Designing a minibinder against a phage tail tube protein

The target is the tail tube protein (TTP) from Morganellaceae, or possibly one domain of it. The binder has 78 residues.

Target sequence: MAYNIPNGSRVYIANKYGDEIKITSASNAEEVVLMVESATGIAKGDIVHVSSGWKKASGAYRVKAVTEKNITLEGLDTTDKNTFPVGGGAGSLKKVLAWEVMPQVMTLSTEGGE

Starting binder sequence: QYAGEKFTLSIGVFPENKKDYFINVKLSRAKSGEILDESSMIVKKKDLEKTLFEIIKANKKKIGPDAELETYIVLELN

In silico complex, binder last:
Amino acid sequence: MAYNIPNGSRVYIANKYGDEIKITSASNAEEVVLMVESATGIAKGDIVHVSSGWKKASGAYRVKAVTEKNITLEGLDTTDKNTFPVGGGAGSLKKVLAWEVMPQVMTLSTEGGE
Amino acid sequence: QYAGEKFTLSIGVFPENKKDYFINVKLSRAKSGEILDESSMIVKKKDLEKTLFEIIKANKKKIGPDAELETYIVLELN
């Protein structure tokens, strides 16, 4: 089965990750702040894969800001305590180190010869 | 409305159980990071590839033919 990527779009798939970093807590804020033991190796602009005890907070995010022990994520508002119960935001994250560009059209059928 | 603008589609895929994945999807303006839409779903493992293409297609349609979409898929499949 071939799937055509729409014109005007490009798809990147993460294919290499850094070490997992434990998230000890997460803020309830318009821009979530993740507390970690050490943010070494994480920089502003990195893409991180977050696995959160708040299931709705799990996802891929761009890092907005970093200190020694805090990572602020772009585009995650955790102020709704029904969705993001206080104390529930622990988890883990890892940095995406490399991306693979997905082909515009899957062409496996062109290899129908031997 | 969005002609010429670049958008980012962030897709996170996580193990949910033996047969399913959990998928989180976020559509944002690439320059500002402004979130336009956010959703999540559970999908059968055998349907992952089909579902990912459907998500990309739907979001490209949402921003229109003249806007550009960059999709970033981050997978944890075990």

The site centers on a target strand running from S9 to A14, which pairs with binder strand 4. To one side, the target's N-terminal loop meets binder helix 1. To the other, a surface including target H49, K55, A60 and Y61 faces binder strands 1 and 2.

All structures and outcomes here are computational predictions about the interface, not measurements. Each round makes one or two replacements in the parent sequence, meaning the best binder so far.

Round 1. For the binder carrying T71→V + V74→P, association with the target is predicted to be disfavored relative to the parent sequence. On strand 4, V71 keeps threonine's backbone hydrogen bonds to target R10 and Y12. Proline at 74 gains a backbone hydrogen bond to target H49 but gives up valine's contacts with target A14, Y17, V96 and W99. Proline fits poorly in strands and is the likelier cause, though the replacements are not tested separately.

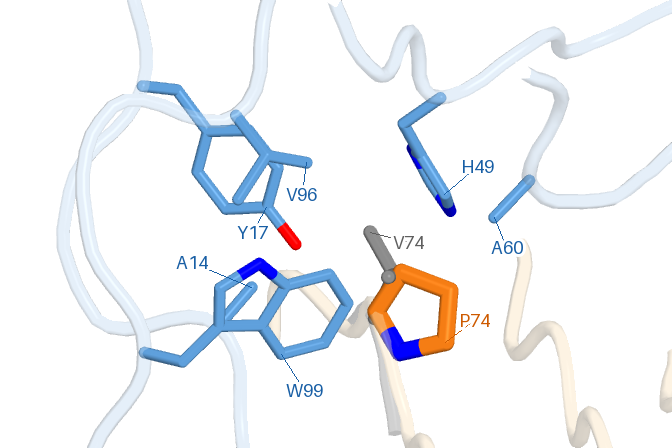
V74→P near target Y17, H49 and A60, with the old side chain gray, the new one orange and target residues blue. Dashes in these pictures mark polar contacts in a single prediction; a bond that most other predictions lack is treated as absent in the text.

Round 2. Against the target, E16→M makes for a worse binder in the model. The glutamate on strand 1 forms a salt bridge with target K55, whereas uncharged methionine finds no lasting partner. Losing the charge pair probably explains the decline.

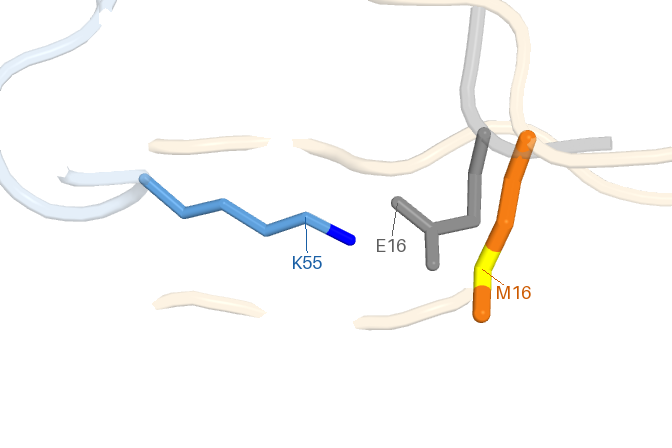
E16→M beside target K55.

Round 3. Carrying K60→R + V74→L, the binder is predicted to bind far worse than the parent sequence. In the parent, K60 on helix 1 lies against target P6 and G8, and V74 sits among target Y17, H49 and W99. The variant cannot be placed reliably on the target, so there are no new contacts to interpret, and either larger side chain could be responsible.

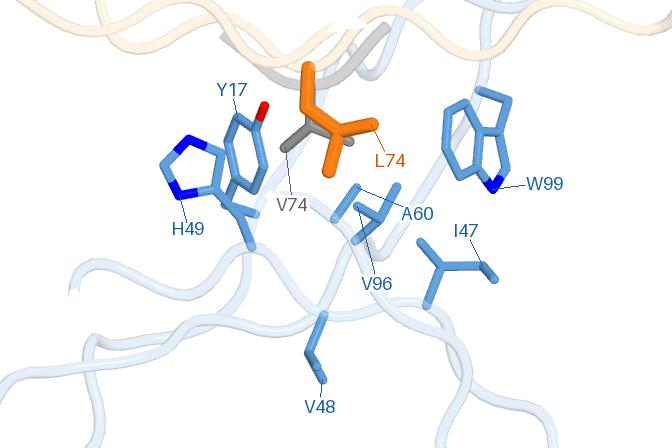
V74→L with target Y17, H49, A60 and W99.

Round 4. With E16→K + K50→G, the modelled association is less favorable than that of the parent sequence. Lysine at 16 loses the salt bridge to target K55, and glycine at 50 almost abandons the contact with target Y3. Glycine may also loosen helix 1, so both replacements have plausible costs.

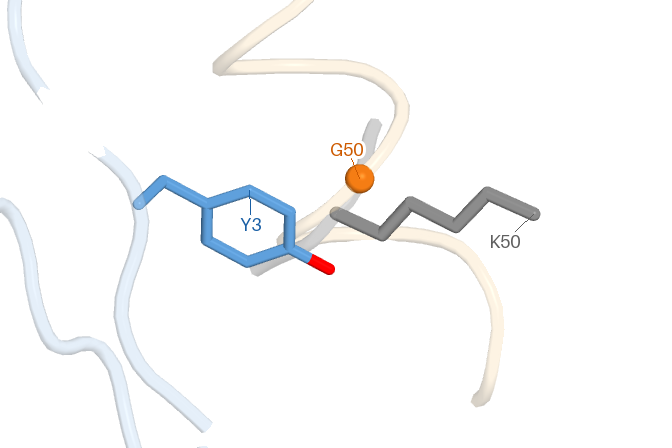
K50→G beside target Y3.

Round 5. F53→Y + E70→Y makes for a better predicted binder, and this becomes the parent sequence. On helix 1, the ring at 53 stays against target Y3 while trading target I5 for N4 and M106. On strand 4, position 70 shifts from target Y12 to R10. Tyrosine offers a broad face and a polar tip, which suit a partly exposed surface and an arginine neighbor, but the credit belongs to the pair.

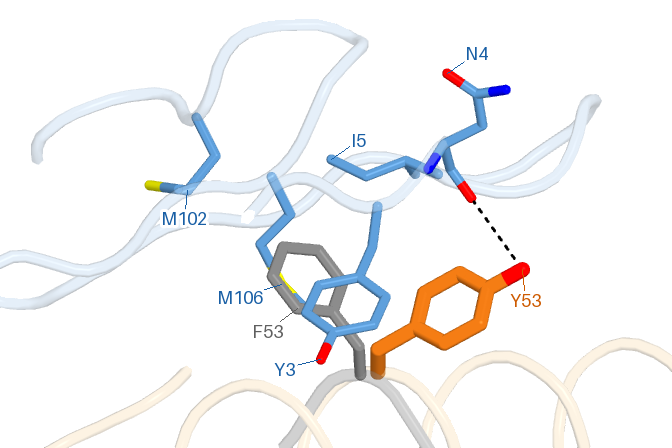
F53→Y among target Y3, N4, I5 and M106.

Round 6. Carrying V74→M, the binder is expected to bind worse than the parent sequence. Methionine still reaches target H49, A60, V96 and W99 but loses A14 and Y17, and the hydrogen bond from binder S40 to target K56 disappears. A longer hydrophobic side chain seems to fit this spot less well than compact valine.

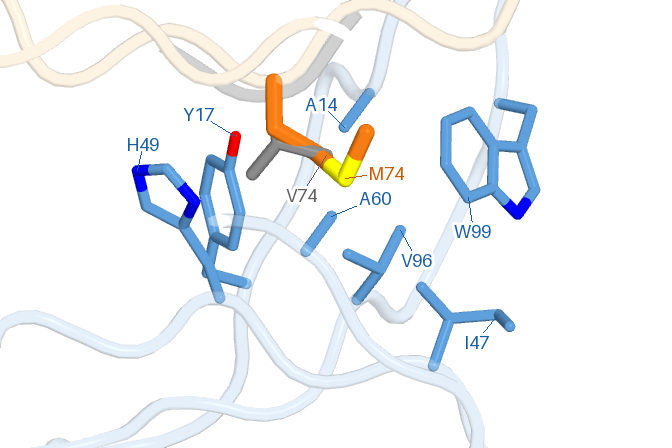
V74→M with target A14, Y17, H49 and W99.

Round 7. For the binder carrying L52→P + E68→D, predicted association is disfavored relative to the parent sequence. Position 52 still touches target L108, and position 68 still only grazes target G8. Contacts elsewhere are both gained and lost, leaving no clear explanation. Proline may distort helix 1, since it lacks the backbone NH that helical hydrogen bonding uses.

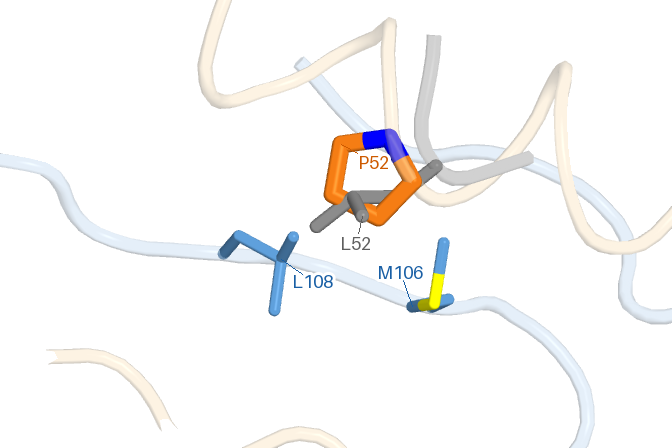
L52→P near target M106 and L108.

Round 8. Against the target, T71→V + V74→S makes for a better binder in the model, and both replacements are carried forward. V71 preserves the strand pairing and the contact with target V11. Serine gives up much of valine's hydrophobic contact at 74, yet stays against target Y17 and H49 and forms a hydrogen bond to H49. Round 1 also includes T71→V, which suggests that serine suits 74 better than proline does, although the parents differ and serine is never tested alone.

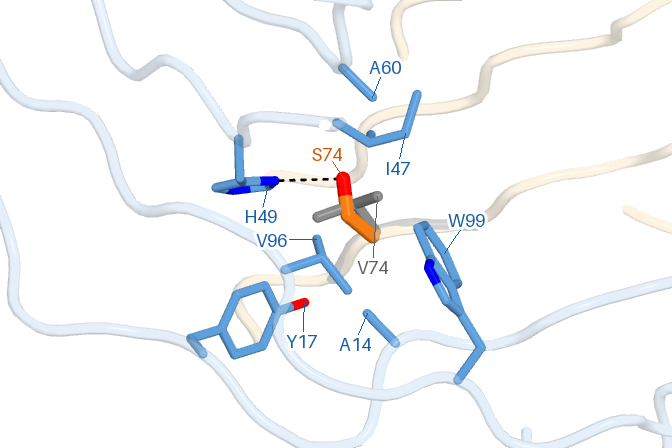
V74→S with target Y17, H49 and A60.

Round 9. Carrying F22→A + R29→M, the binder is predicted to bind far worse than the parent sequence. Both positions lie on strand 2. The F22 ring rests against target K55, while R29 only brushes target R62, and neither new residue holds a contact. Binder S40 also loses its hydrogen bond to target K56. Removing the ring looks like the greater cost, but the pair cannot establish that.

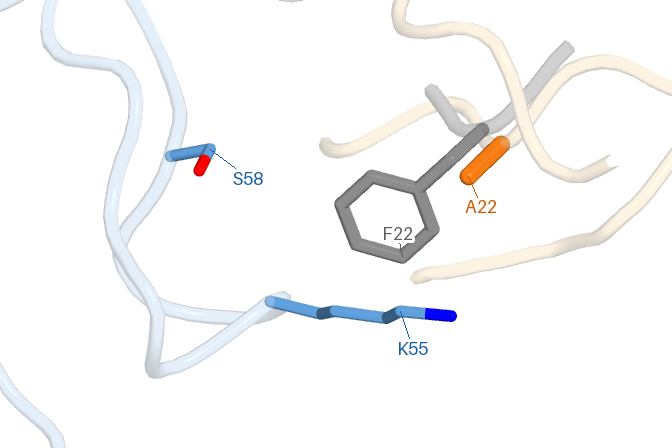
F22→A near target K55 and S58.

Round 10. With E16→K alone, the computed association is strongly disfavored relative to the parent sequence. The salt bridge gives way to a positive charge close to target K55, which should repel it. Binder S10, N24 and K26 also lose contacts with target A60, G59 and Y61, respectively, suggesting that the disturbance spreads across the sheet.

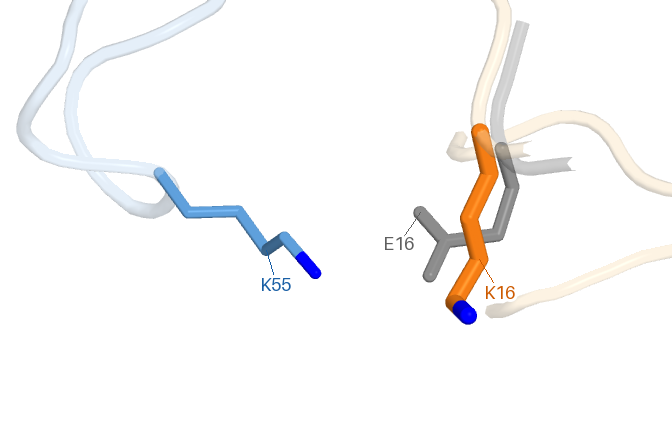
E16→K beside target K55.

Round 11. E16→L makes for a much worse predicted binder. Leucine hardly reaches target K55 and cannot pair with its charge, and binder S10, N24 and S40 lose contacts too. As with methionine, no repulsion is introduced, so losing the acidic partner appears costly in itself.

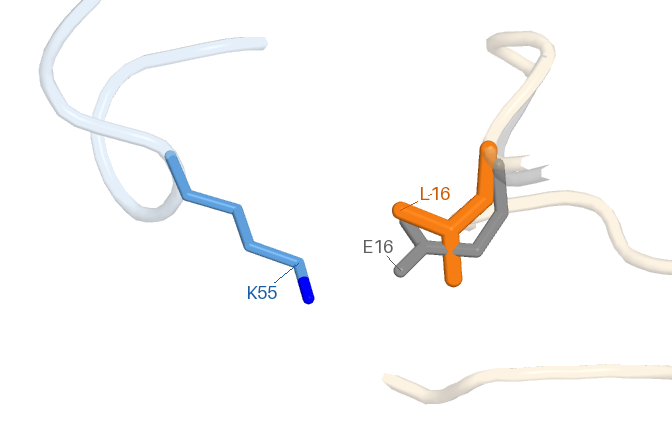
E16→L beside target K55.

Round 12. Carrying S10→L, the binder is predicted to bind better than the parent sequence, and it becomes the new parent. Serine on strand 1 touches only target A60, whereas leucine also reaches I47 and Y61. Other contacts shift, including a new hydrogen bond from binder E76 to target H49. This single replacement probably helps by covering a hydrophobic patch that serine leaves open.

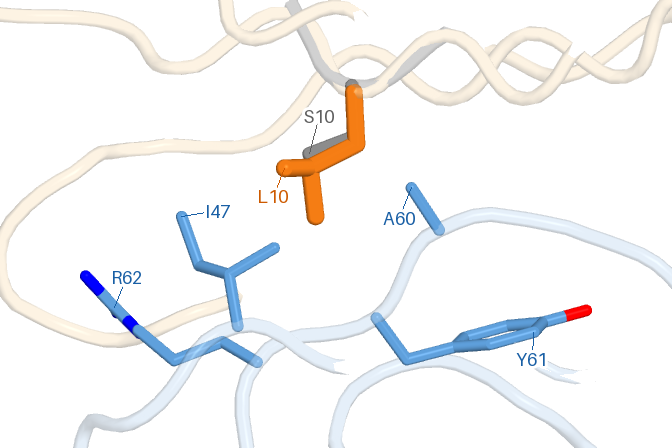
S10→L with target I47, A60 and Y61.

Round 13. For the binder carrying K50→I + Y72→M, modelled association is on par with that of the parent sequence, which is retained. Isoleucine keeps the contact with target Y3. Methionine on strand 4 stays against target W99 and exchanges Y12 for I47. Both positions may accept other sizeable side chains, or a gain at one may offset a loss at the other.

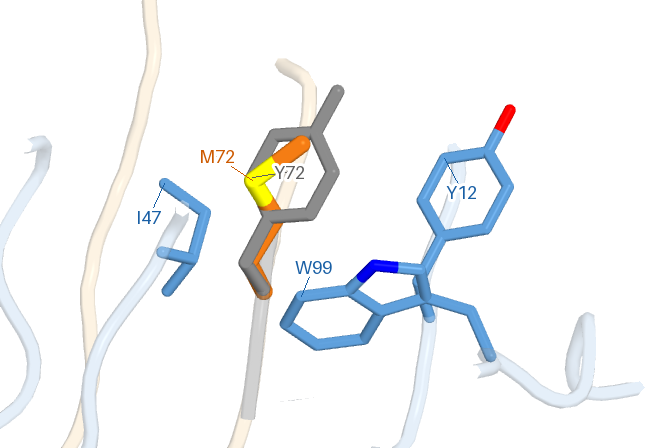
Y72→M among target Y12, I47 and W99.

Round 14. Against the target, E16→F + F22→L makes for a far worse binder in the model. The parent meets target K55 with both a salt bridge and an aromatic ring, but the new side chains only skim it. Binder N24 and A30 also lose backbone partners at target K56 and R62. A ring at 16 apparently cannot stand in for the charge, while the cost at 22 remains unresolved.

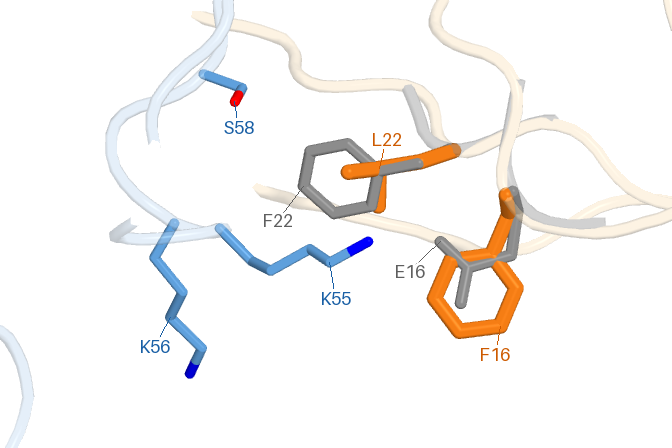
E16→F + F22→L near target K55, K56 and S58.

Round 15. Carrying A30→Q + S74→H, the binder is expected to bind far worse than the parent sequence. Loop position 30 keeps its backbone hydrogen bond to target R62. Histidine at 74 forms a hydrogen bond to target Y17 in place of serine's bond to H49, and binder F14 loses contact with target V50 and S51. Crowding at 74 would fit the earlier methionine and leucine results, though glutamine may contribute.

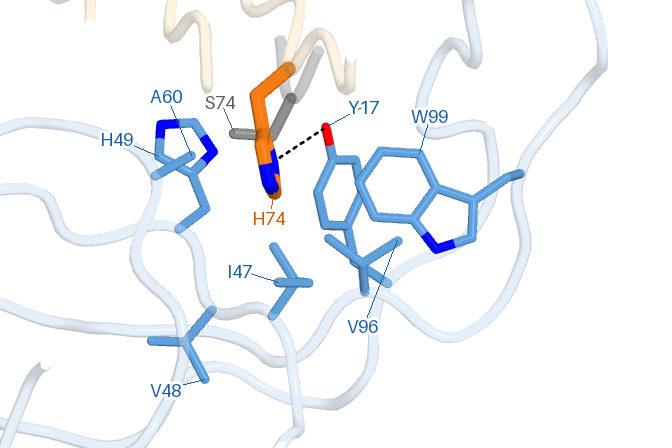
S74→H with target Y17, H49 and A60.

Round 16. With K57→L, predicted association is strongly disfavored relative to the parent sequence. The lysine on helix 1 lies against target P6, but the leucine variant yields no dependable binding arrangement. Contacts therefore cannot explain the size of the loss.

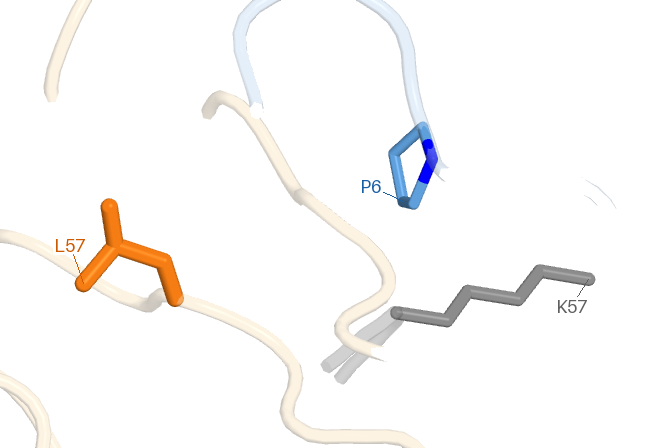
K57→L near target P6, with the variant laid onto the parent's pose.

The best design overall comes from round 12 and carries S10→L + F53→Y + E70→Y + T71→V + V74→S. It is predicted to bind far better than the starting binder, and its interface is modelled with confidence.

Final binder sequence: QYAGEKFTLLIGVFPENKKDYFINVKLSRAKSGEILDESSMIVKKKDLEKTLYEIIKANKKKIGPDAELYVYISLELN

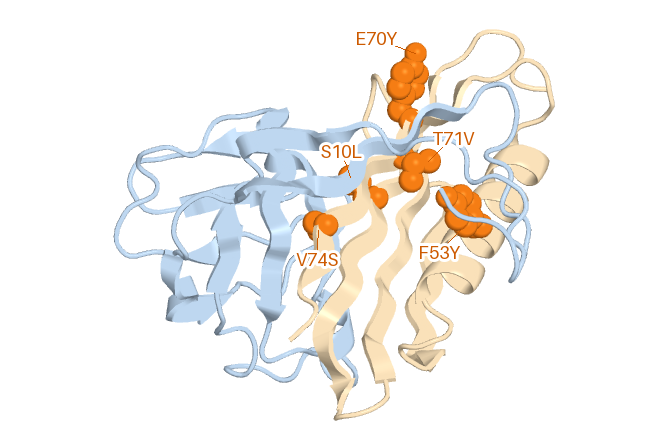
The final complex, with the target pale blue, the binder pale orange and side chains that differ from the start as orange spheres.

The predictions favor a binder whose strand 4 pairs, through the backbone of positions 69, 71 and 73, with the target from G8 to A14. Along that strand, they favor a small residue at 74, with serine bonding to target H49 in the best design, and a sizeable side chain at 72 against target W99. On the neighboring surface, they favor leucine at binder 10 over target I47, A60 and Y61, and glutamate at binder 16 opposite target K55. The best design also keeps the rings of binder F14 against target H49 to S51 and binder F22 against target K55.

At the target's N-terminal end, the predictions favor keeping binder K57 beside target P6. Tyrosines at binder 53 and 70, facing target Y3 and R10, are favored as a pair. The clearest things to avoid are a hydrophobic or positive residue at binder 16, leucine at 57 and a bulky side chain at 74. Proline at 52 or 74, glycine at 50 and smaller side chains at 22 also appear unfavorable, though each is seen only alongside another replacement.